Mutating a nanobody against cytochrome c oxidase assembly factor 6

The target was cytochrome c oxidase assembly factor 6 from Sordariomycetes: MALLGLFKSEDEKRADELRQGTAVPKRAERQRCWDSRDKYFACLDKAGIIDALKDDKAAAKACKSESNEFEQNCAAQWVTHFKKYRLANYQKEQRLKALEAQGAVKMDSQVNFK

The starting nanobody, numbered sequentially along its chain, was: AVQLQASGGGFVQPGGSLRLSCAASGFIFSINGMGWFRQAPGKEREFVSYIPILVDFAYYEDSVKGRFTISRDNSKNTVYLQMNSLRAEDTATYYCAATGSPNPVFEPEEYDYWGQGTQVTVSS

Here is the predicted structure of the unmutated complex.
Amino acid sequence: MALLGLFKSEDEKRADELRQGTAVPKRAERQRCWDSRDKYFACLDKAGIIDALKDDKAAAKACKSESNEFEQNCAAQWVTHFKKYRLANYQKEQRLKALEAQGAVKMDSQVNFK
Amino acid sequence: AVQLQASGGGFVQPGGSLRLSCAASGFIFSINGMGWFRQAPGKEREFVSYIPILVDFAYYEDSVKGRFTISRDNSKNTVYLQMNSLRAEDTATYYCAATGSPNPVFEPEEYDYWGQGTQVTVSS
């Protein structure tokens, strides 16, 4: 039996540091963050939610458990980063699909980055 | 394949400034992030800074926070490292690197492409 409220485990102390953004994450800590992110994003995919920041109420309603785990395992800056990245990557893929549909080159080597 | 060309190194006095550039070419759609590493003689290559390509978040090694700023110009496929308040211990060969990983990454083995490096020497 652990004593009531007298000790934080090393894992609890480390999780607090990571959530506060005071520590550079180790490889295993990054992996837990990424795994929880992937579960959350899979839930958003099933719910048809692309922009989790703009549609935050819908995302929280559809994917509450997964969102909570994601936020528990990742610094807040990283949570925001990944949500923004998911939207930006979706928009990039839509632009590439549109270019391919218009008969643009089938190799990316001739697509300009602007 | 992706090619990275780093430039902007040189000699500077303590307290001075330099701006490094890293231009990317080739299959640059495969790049999701770029970073800077440095290696002083007799030491391991160490992380300096990282920036994702699609979003504006920057990550820094603790000893350079507040002095170095990473940025990018996507119209030029170029990442910059503005180095201010330079110290003798910043003397190193600086390498830019790029990763296909969608994740922020901080160790050399997590990067797929490397530039040749540019020398930064801070001396009176």

All structures and outcomes here were computed, and none was measured in an experiment.

The first mutant carried N103H in the binder's CDR3, where the asparagine had rested against target W34 and hydrogen-bonded to target R37. With N103H, predicted binding came out weaker than for the parent, the best design so far, and the mutation was dropped. The mutant could not be placed reliably on the target. Histidine is polar too, but its ring may have been too bulky to reproduce the asparagine's hydrogen bond.

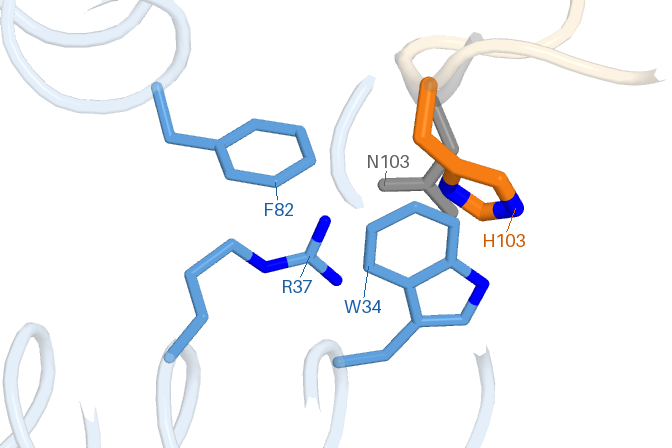
N103H beside target W34, R37 and F82, with the old side chain in gray, the new one in orange and target residues in blue. Only one of the repeated predictions is pictured each time, with dashes for its possible hydrogen bonds; the text counts only contacts that most of the models share.

N103I replaced the same asparagine, the partner of target W34 and R37, with a branched hydrocarbon. For this mutation, the model expected binding to fall sharply, and the parent stayed. No trustworthy pose emerged. Isoleucine's side chain cannot accept a hydrogen bond from arginine, and its branch close to the backbone may also have strained the loop.

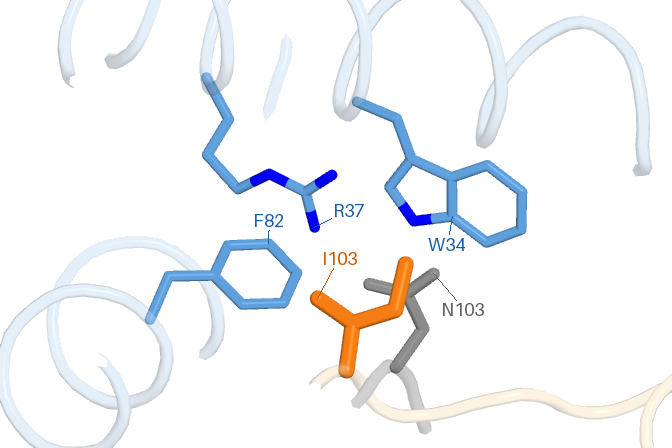
N103I with target W34, R37 and F82.

Next, F29I in CDR1 was paired with F106Y in CDR3. Binder F29 had touched target K92 and V111, with a backbone hydrogen bond to K92, while binder F106 lay against target P25 and R30. When it came to this pair, predicted binding got worse, and neither mutation was kept. The pose was too uncertain to show whether the fault lay with losing the ring at 29, adding a hydroxyl at 106, or both.

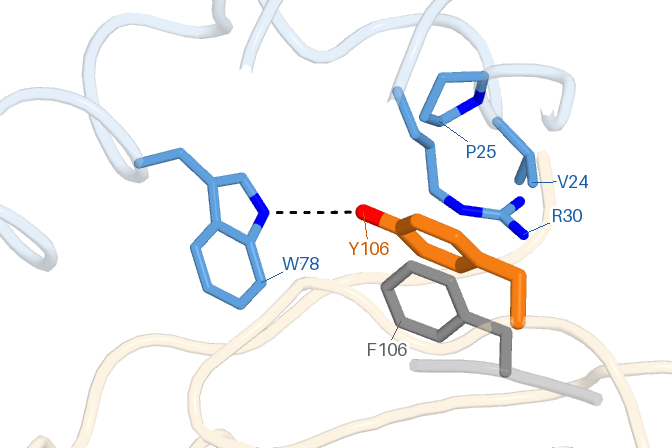
F106Y among target V24, P25, R30 and W78.

I28L and F29D changed neighbors in CDR1, where I28 had leaned on target F113 and F29 on target K92 and V111. This mutant's modelled grip was about as tight as before, so the parent was retained. L28 had no lasting contact and D29 only grazed target K92. Elsewhere, binder F57 reached target G21 and binder N103 gained a hydrogen bond to target W34, which may have offset the losses.

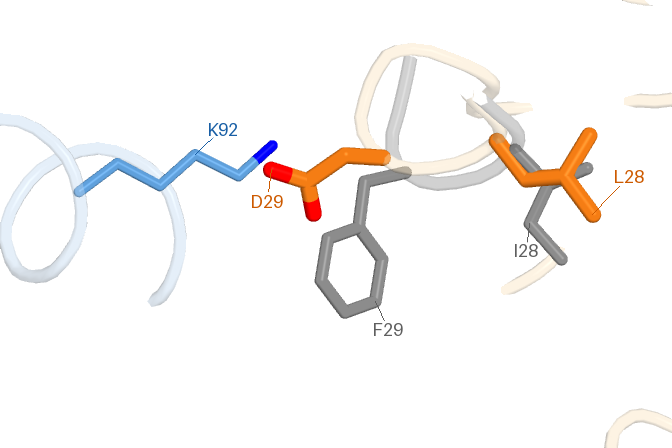
I28L and F29D near target K92, with the old binder laid onto the new pose.

Y59F removed the hydroxyl from a CDR2 tyrosine that sat against target W78. With Y59F, computed binding came out about equal to the parent's, and the mutation was not adopted. The phenylalanine still met W78, suggesting that the ring supplied what mattered in this contact.

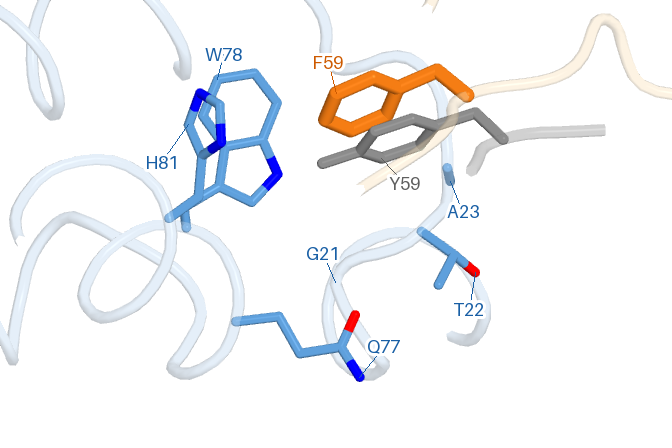
Y59F with target G21, T22, A23, Q77, W78 and H81.

Y59F then appeared alongside P102N in CDR3. The tyrosine had contacted target W78, and the proline target Y85. For the combination, the model expected binding to hold, and the parent remained. Both new residues kept those partners, and binder N32 gained a hydrogen bond to target K92. Proline's rigidity was apparently not essential at 102.

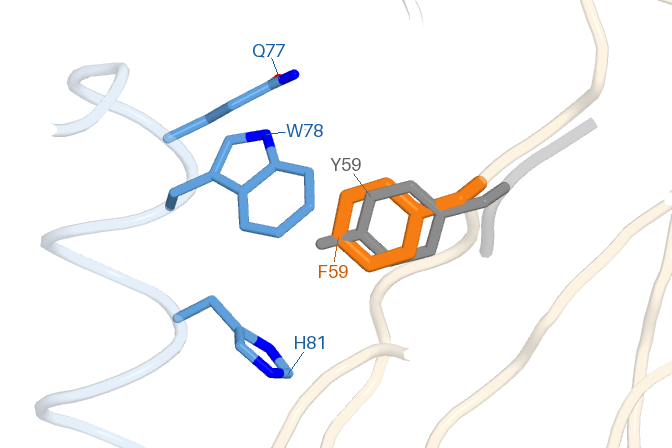
Y59F beside target Q77, W78 and H81.

Another mutant combined F29T in CDR1 with L54I in CDR2. F29 had engaged target K92 and V111, and L54 had rested on target Y85. Here, predicted binding stayed about where it was, and neither change went forward. T29 kept only the contact with V111, while I54 spread across target H81, K84 and Y85. A loss in one loop may have balanced a gain in the other.

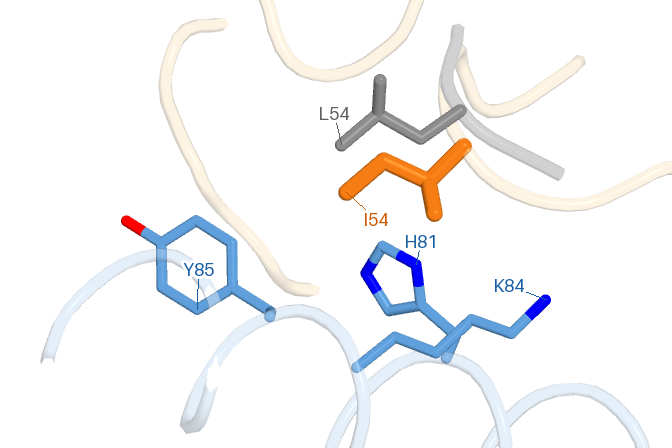
L54I against target H81, K84 and Y85, with the old binder superimposed on the new pose.

Y59F was also combined with E110D, which shortened an acidic side chain in CDR3. Y59 had touched target W78, and E110 had formed a salt bridge with target R30. The mutant's predicted grip was much the same as before, leaving the parent in place. F59 stayed on W78, D110 switched to target R27, and binder E107 took over the bridge to R30, while binder P102 lost touch with target Y85. The loop's acids seemed able to trade arginine partners at little cost.

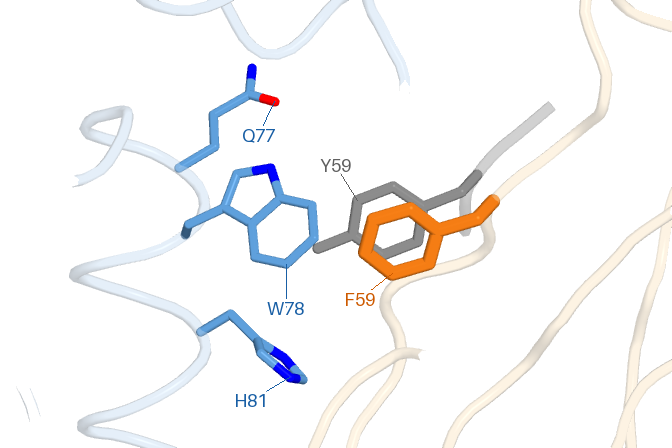
Y59F with target Q77, W78 and H81 nearby.

P102W and N103L put hydrophobic side chains at adjacent CDR3 positions, where the proline had met target Y85 and the asparagine target W34 and R37. With both, predicted binding came out weaker than for the parent, and they were discarded. There was no dependable pose to inspect. Leucine's inability to hydrogen-bond through its side chain fit the earlier results at 103, though crowding by the tryptophan could also have contributed.

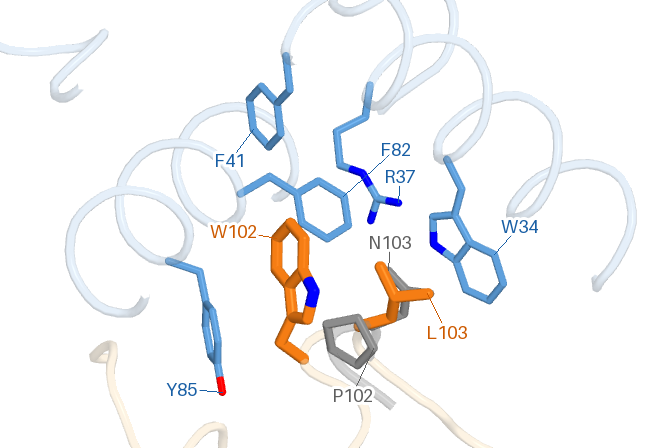
P102W and N103L among target W34, R37, F41, F82 and Y85.

F27S in CDR1 came together with E109D in CDR3. Binder F27 had lain against target S109, whereas binder E109 had no consistent partner. For this pair, the model expected binding to rise, and the mutant became the parent. S27 made no stable contact, but D109 formed a salt bridge with target R27. The shorter acid may have placed its charge better, and removing the ring may have let CDR1 settle differently. Neither mutation was tried alone, so the credit could not be assigned.

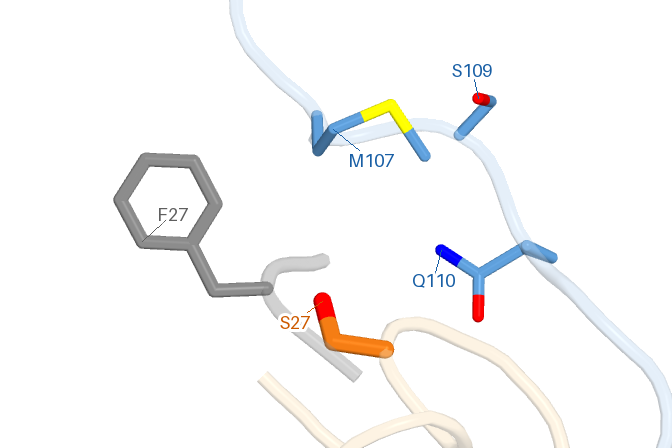
F27S near target M107, S109 and Q110.

On this new parent, F106L exchanged the CDR3 ring that touched target V24, P25 and R30 for a smaller hydrophobic side chain. When it came to F106L, predicted binding stayed roughly level, and the parent kept its phenylalanine. The leucine held on to P25 and R30 but not V24. Binder L54 moved from target A88 to H81 and binder F57 reached target G21, while binder F29 lost target L96 and binder P52 lost target H81. Leucine apparently covered enough of the patch to stand in for the ring.

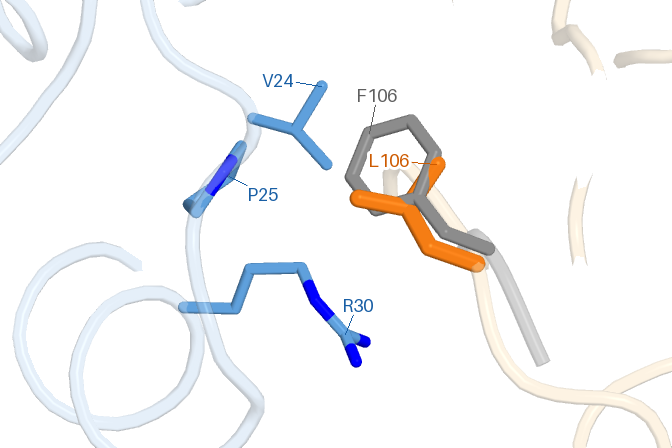
F106L against target V24, P25 and R30.

I28T introduced a smaller, more polar residue in CDR1, where the current parent's isoleucine nestled against target V111, N112 and F113. The mutant's modelled grip was looser than before, and it was set aside. T28 made no persistent contact, and binder A24, M34 and I53 all lost target F113. Isoleucine probably helped hold the target's tail in a hydrophobic pocket. Losing the contact at 28 had been tolerated with I28L and F29D, but the starting design had made less use of that tail.

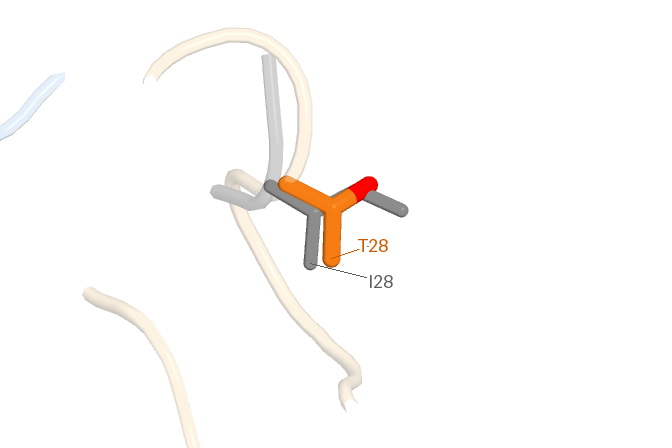
I28T with the old binder laid onto the new pose and no target residue close enough to draw.

N103D and P104I altered neighboring CDR3 residues. N103 had contacted target W34 and R37, and P104 had sat against target W78 and F82. With these mutations, computed binding came out about equal to the parent's, and they were not carried forward. D103 stayed on W34 and formed a salt bridge with R37. I104 kept the proline's partners, added target H81 and made a backbone hydrogen bond to target R30, while binder N77 reached target N112. Aspartate likely fit because it is close to asparagine in shape and can still pair with arginine. The contacts did not explain why the additions brought no gain.

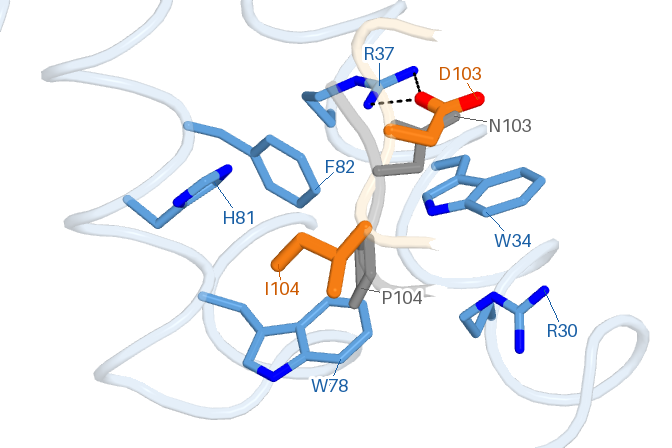
N103D and P104I with target R30, W34, R37, W78, H81 and F82.

N32M in CDR1 was paired with F106Q in CDR3. The asparagine had touched target Y85, and the phenylalanine target V24, P25 and R30. For this mutant, the model expected binding to fall steeply, and the parent stood. Its position on the target was unresolved. Polar glutamine may have been a poor match for valine, proline and the hydrocarbon stem of arginine, but the longer methionine at 32 could also have been responsible.

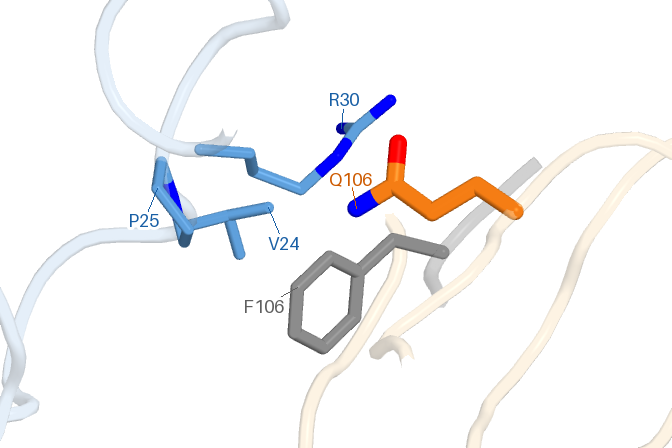
F106Q beside target V24, P25 and R30.

F106G removed altogether the side chain that had covered target V24, P25 and R30. In this case, predicted binding got far worse, and the mutation was rejected. No reliable pose was found, but this single change pointed to a need for hydrophobic bulk at 106. Glycine probably left the patch bare and may have made CDR3 more flexible as well.

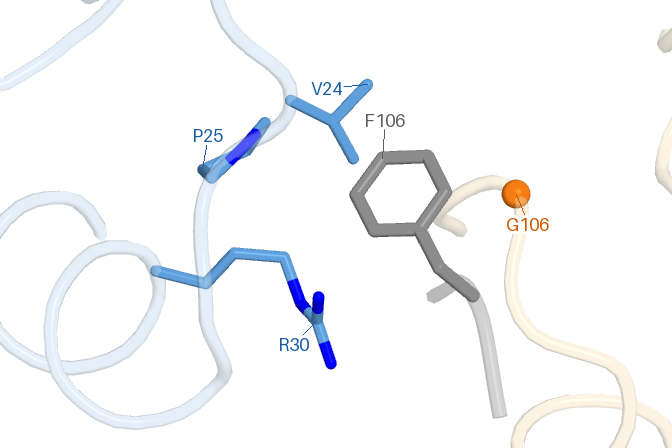
F106G with target V24, P25 and R30.

P52N replaced a CDR2 proline that had rested against target H81. The mutant's predicted grip was tighter than before, so P52N joined F27S and E109D in the parent. N52 touched target Y85 as well as H81. Binder Y59 gained hydrogen bonds to the backbone of target G21 and A23, and binder F47 met target V24, although binder F57 lost target Q77. Releasing the proline's constraint may have let CDR2 fit more closely against the target's helix.

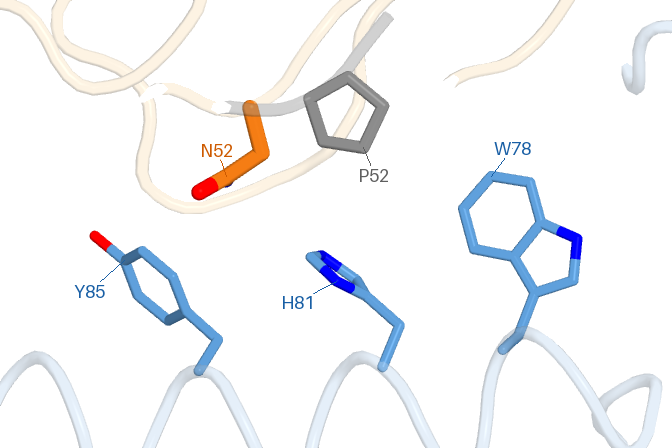
P52N among target W78, H81 and Y85.

F106L was then tried on the parent carrying N52, in which the ring touched target V24, P25, R30 and W78. With F106L, predicted binding came out stronger than for the parent, and the mutation was kept. L106 contacted only P25 and R30. Binder F57 regained target Q77 and binder N77 met target N112, while the recently gained F47 contact and Y59 hydrogen bonds disappeared. The contacts alone did not explain the gain. Since the same mutation had been neutral before P52N, the smaller side chain may have suited a fit that N52 made possible.

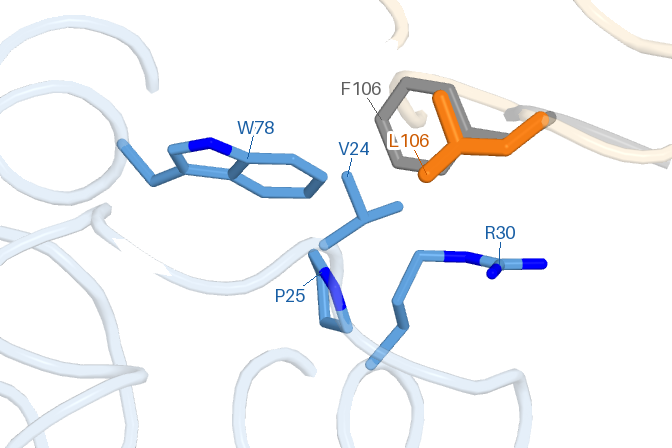
F106L beside target V24, P25, R30 and W78.

The best design carried F27S, P52N, F106L and E109D. Its interface was modelled with confidence, and it was predicted to bind far better than the starting nanobody. Its sequence was: AVQLQASGGGFVQPGGSLRLSCAASGSIFSINGMGWFRQAPGKEREFVSYINILVDFAYYEDSVKGRFTISRDNSKNTVYLQMNSLRAEDTATYYCAATGSPNPVLEPDEYDYWGQGTQVTVSS

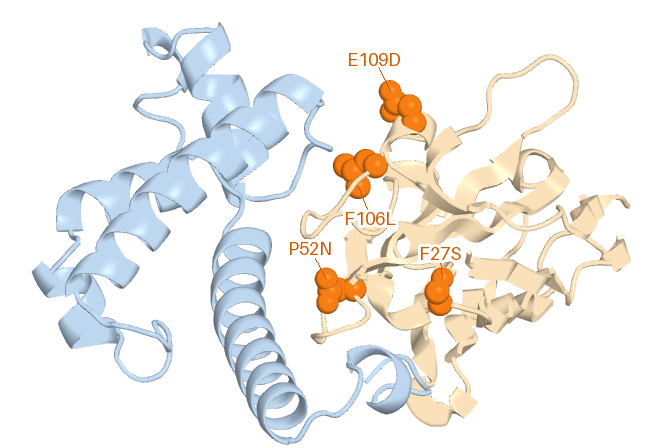
The whole final complex, with the target in pale blue, the binder in pale orange and the side chains that differ from the start as orange spheres.

Taken together, the predictions favored a CDR3 with acidic residues facing target R27 and R30, a role filled by binder E107, D109 and E110. Binder position 103 did best with a short polar side chain able to pair with target R37 while lying against W34. Asparagine served, as did aspartate alongside P104I. Position 106 called for a hydrophobic side chain over target P25 and R30, with leucine preferred to phenylalanine once N52 was present.

Along the target's aromatic stretch of W78, H81, F82 and Y85, the predictions favored asparagine over proline at binder position 52, amid largely hydrophobic contacts from binder L54, V55, F57, Y59, P102 and P104. At the target's tail, they favored keeping binder I28, which joined A24, M34 and I53 around target F113. Binder positions 29, 54, 59, 102, 104 and 110 each tolerated some change, mostly in double mutants, and the ring at 27 was dispensable alongside E109D.

The changes to avoid, by these predictions, were histidine or an aliphatic side chain at 103, glycine at 106, and threonine at 28. Glutamine and tyrosine at 106 were also suspect, although each was tried only together with another mutation.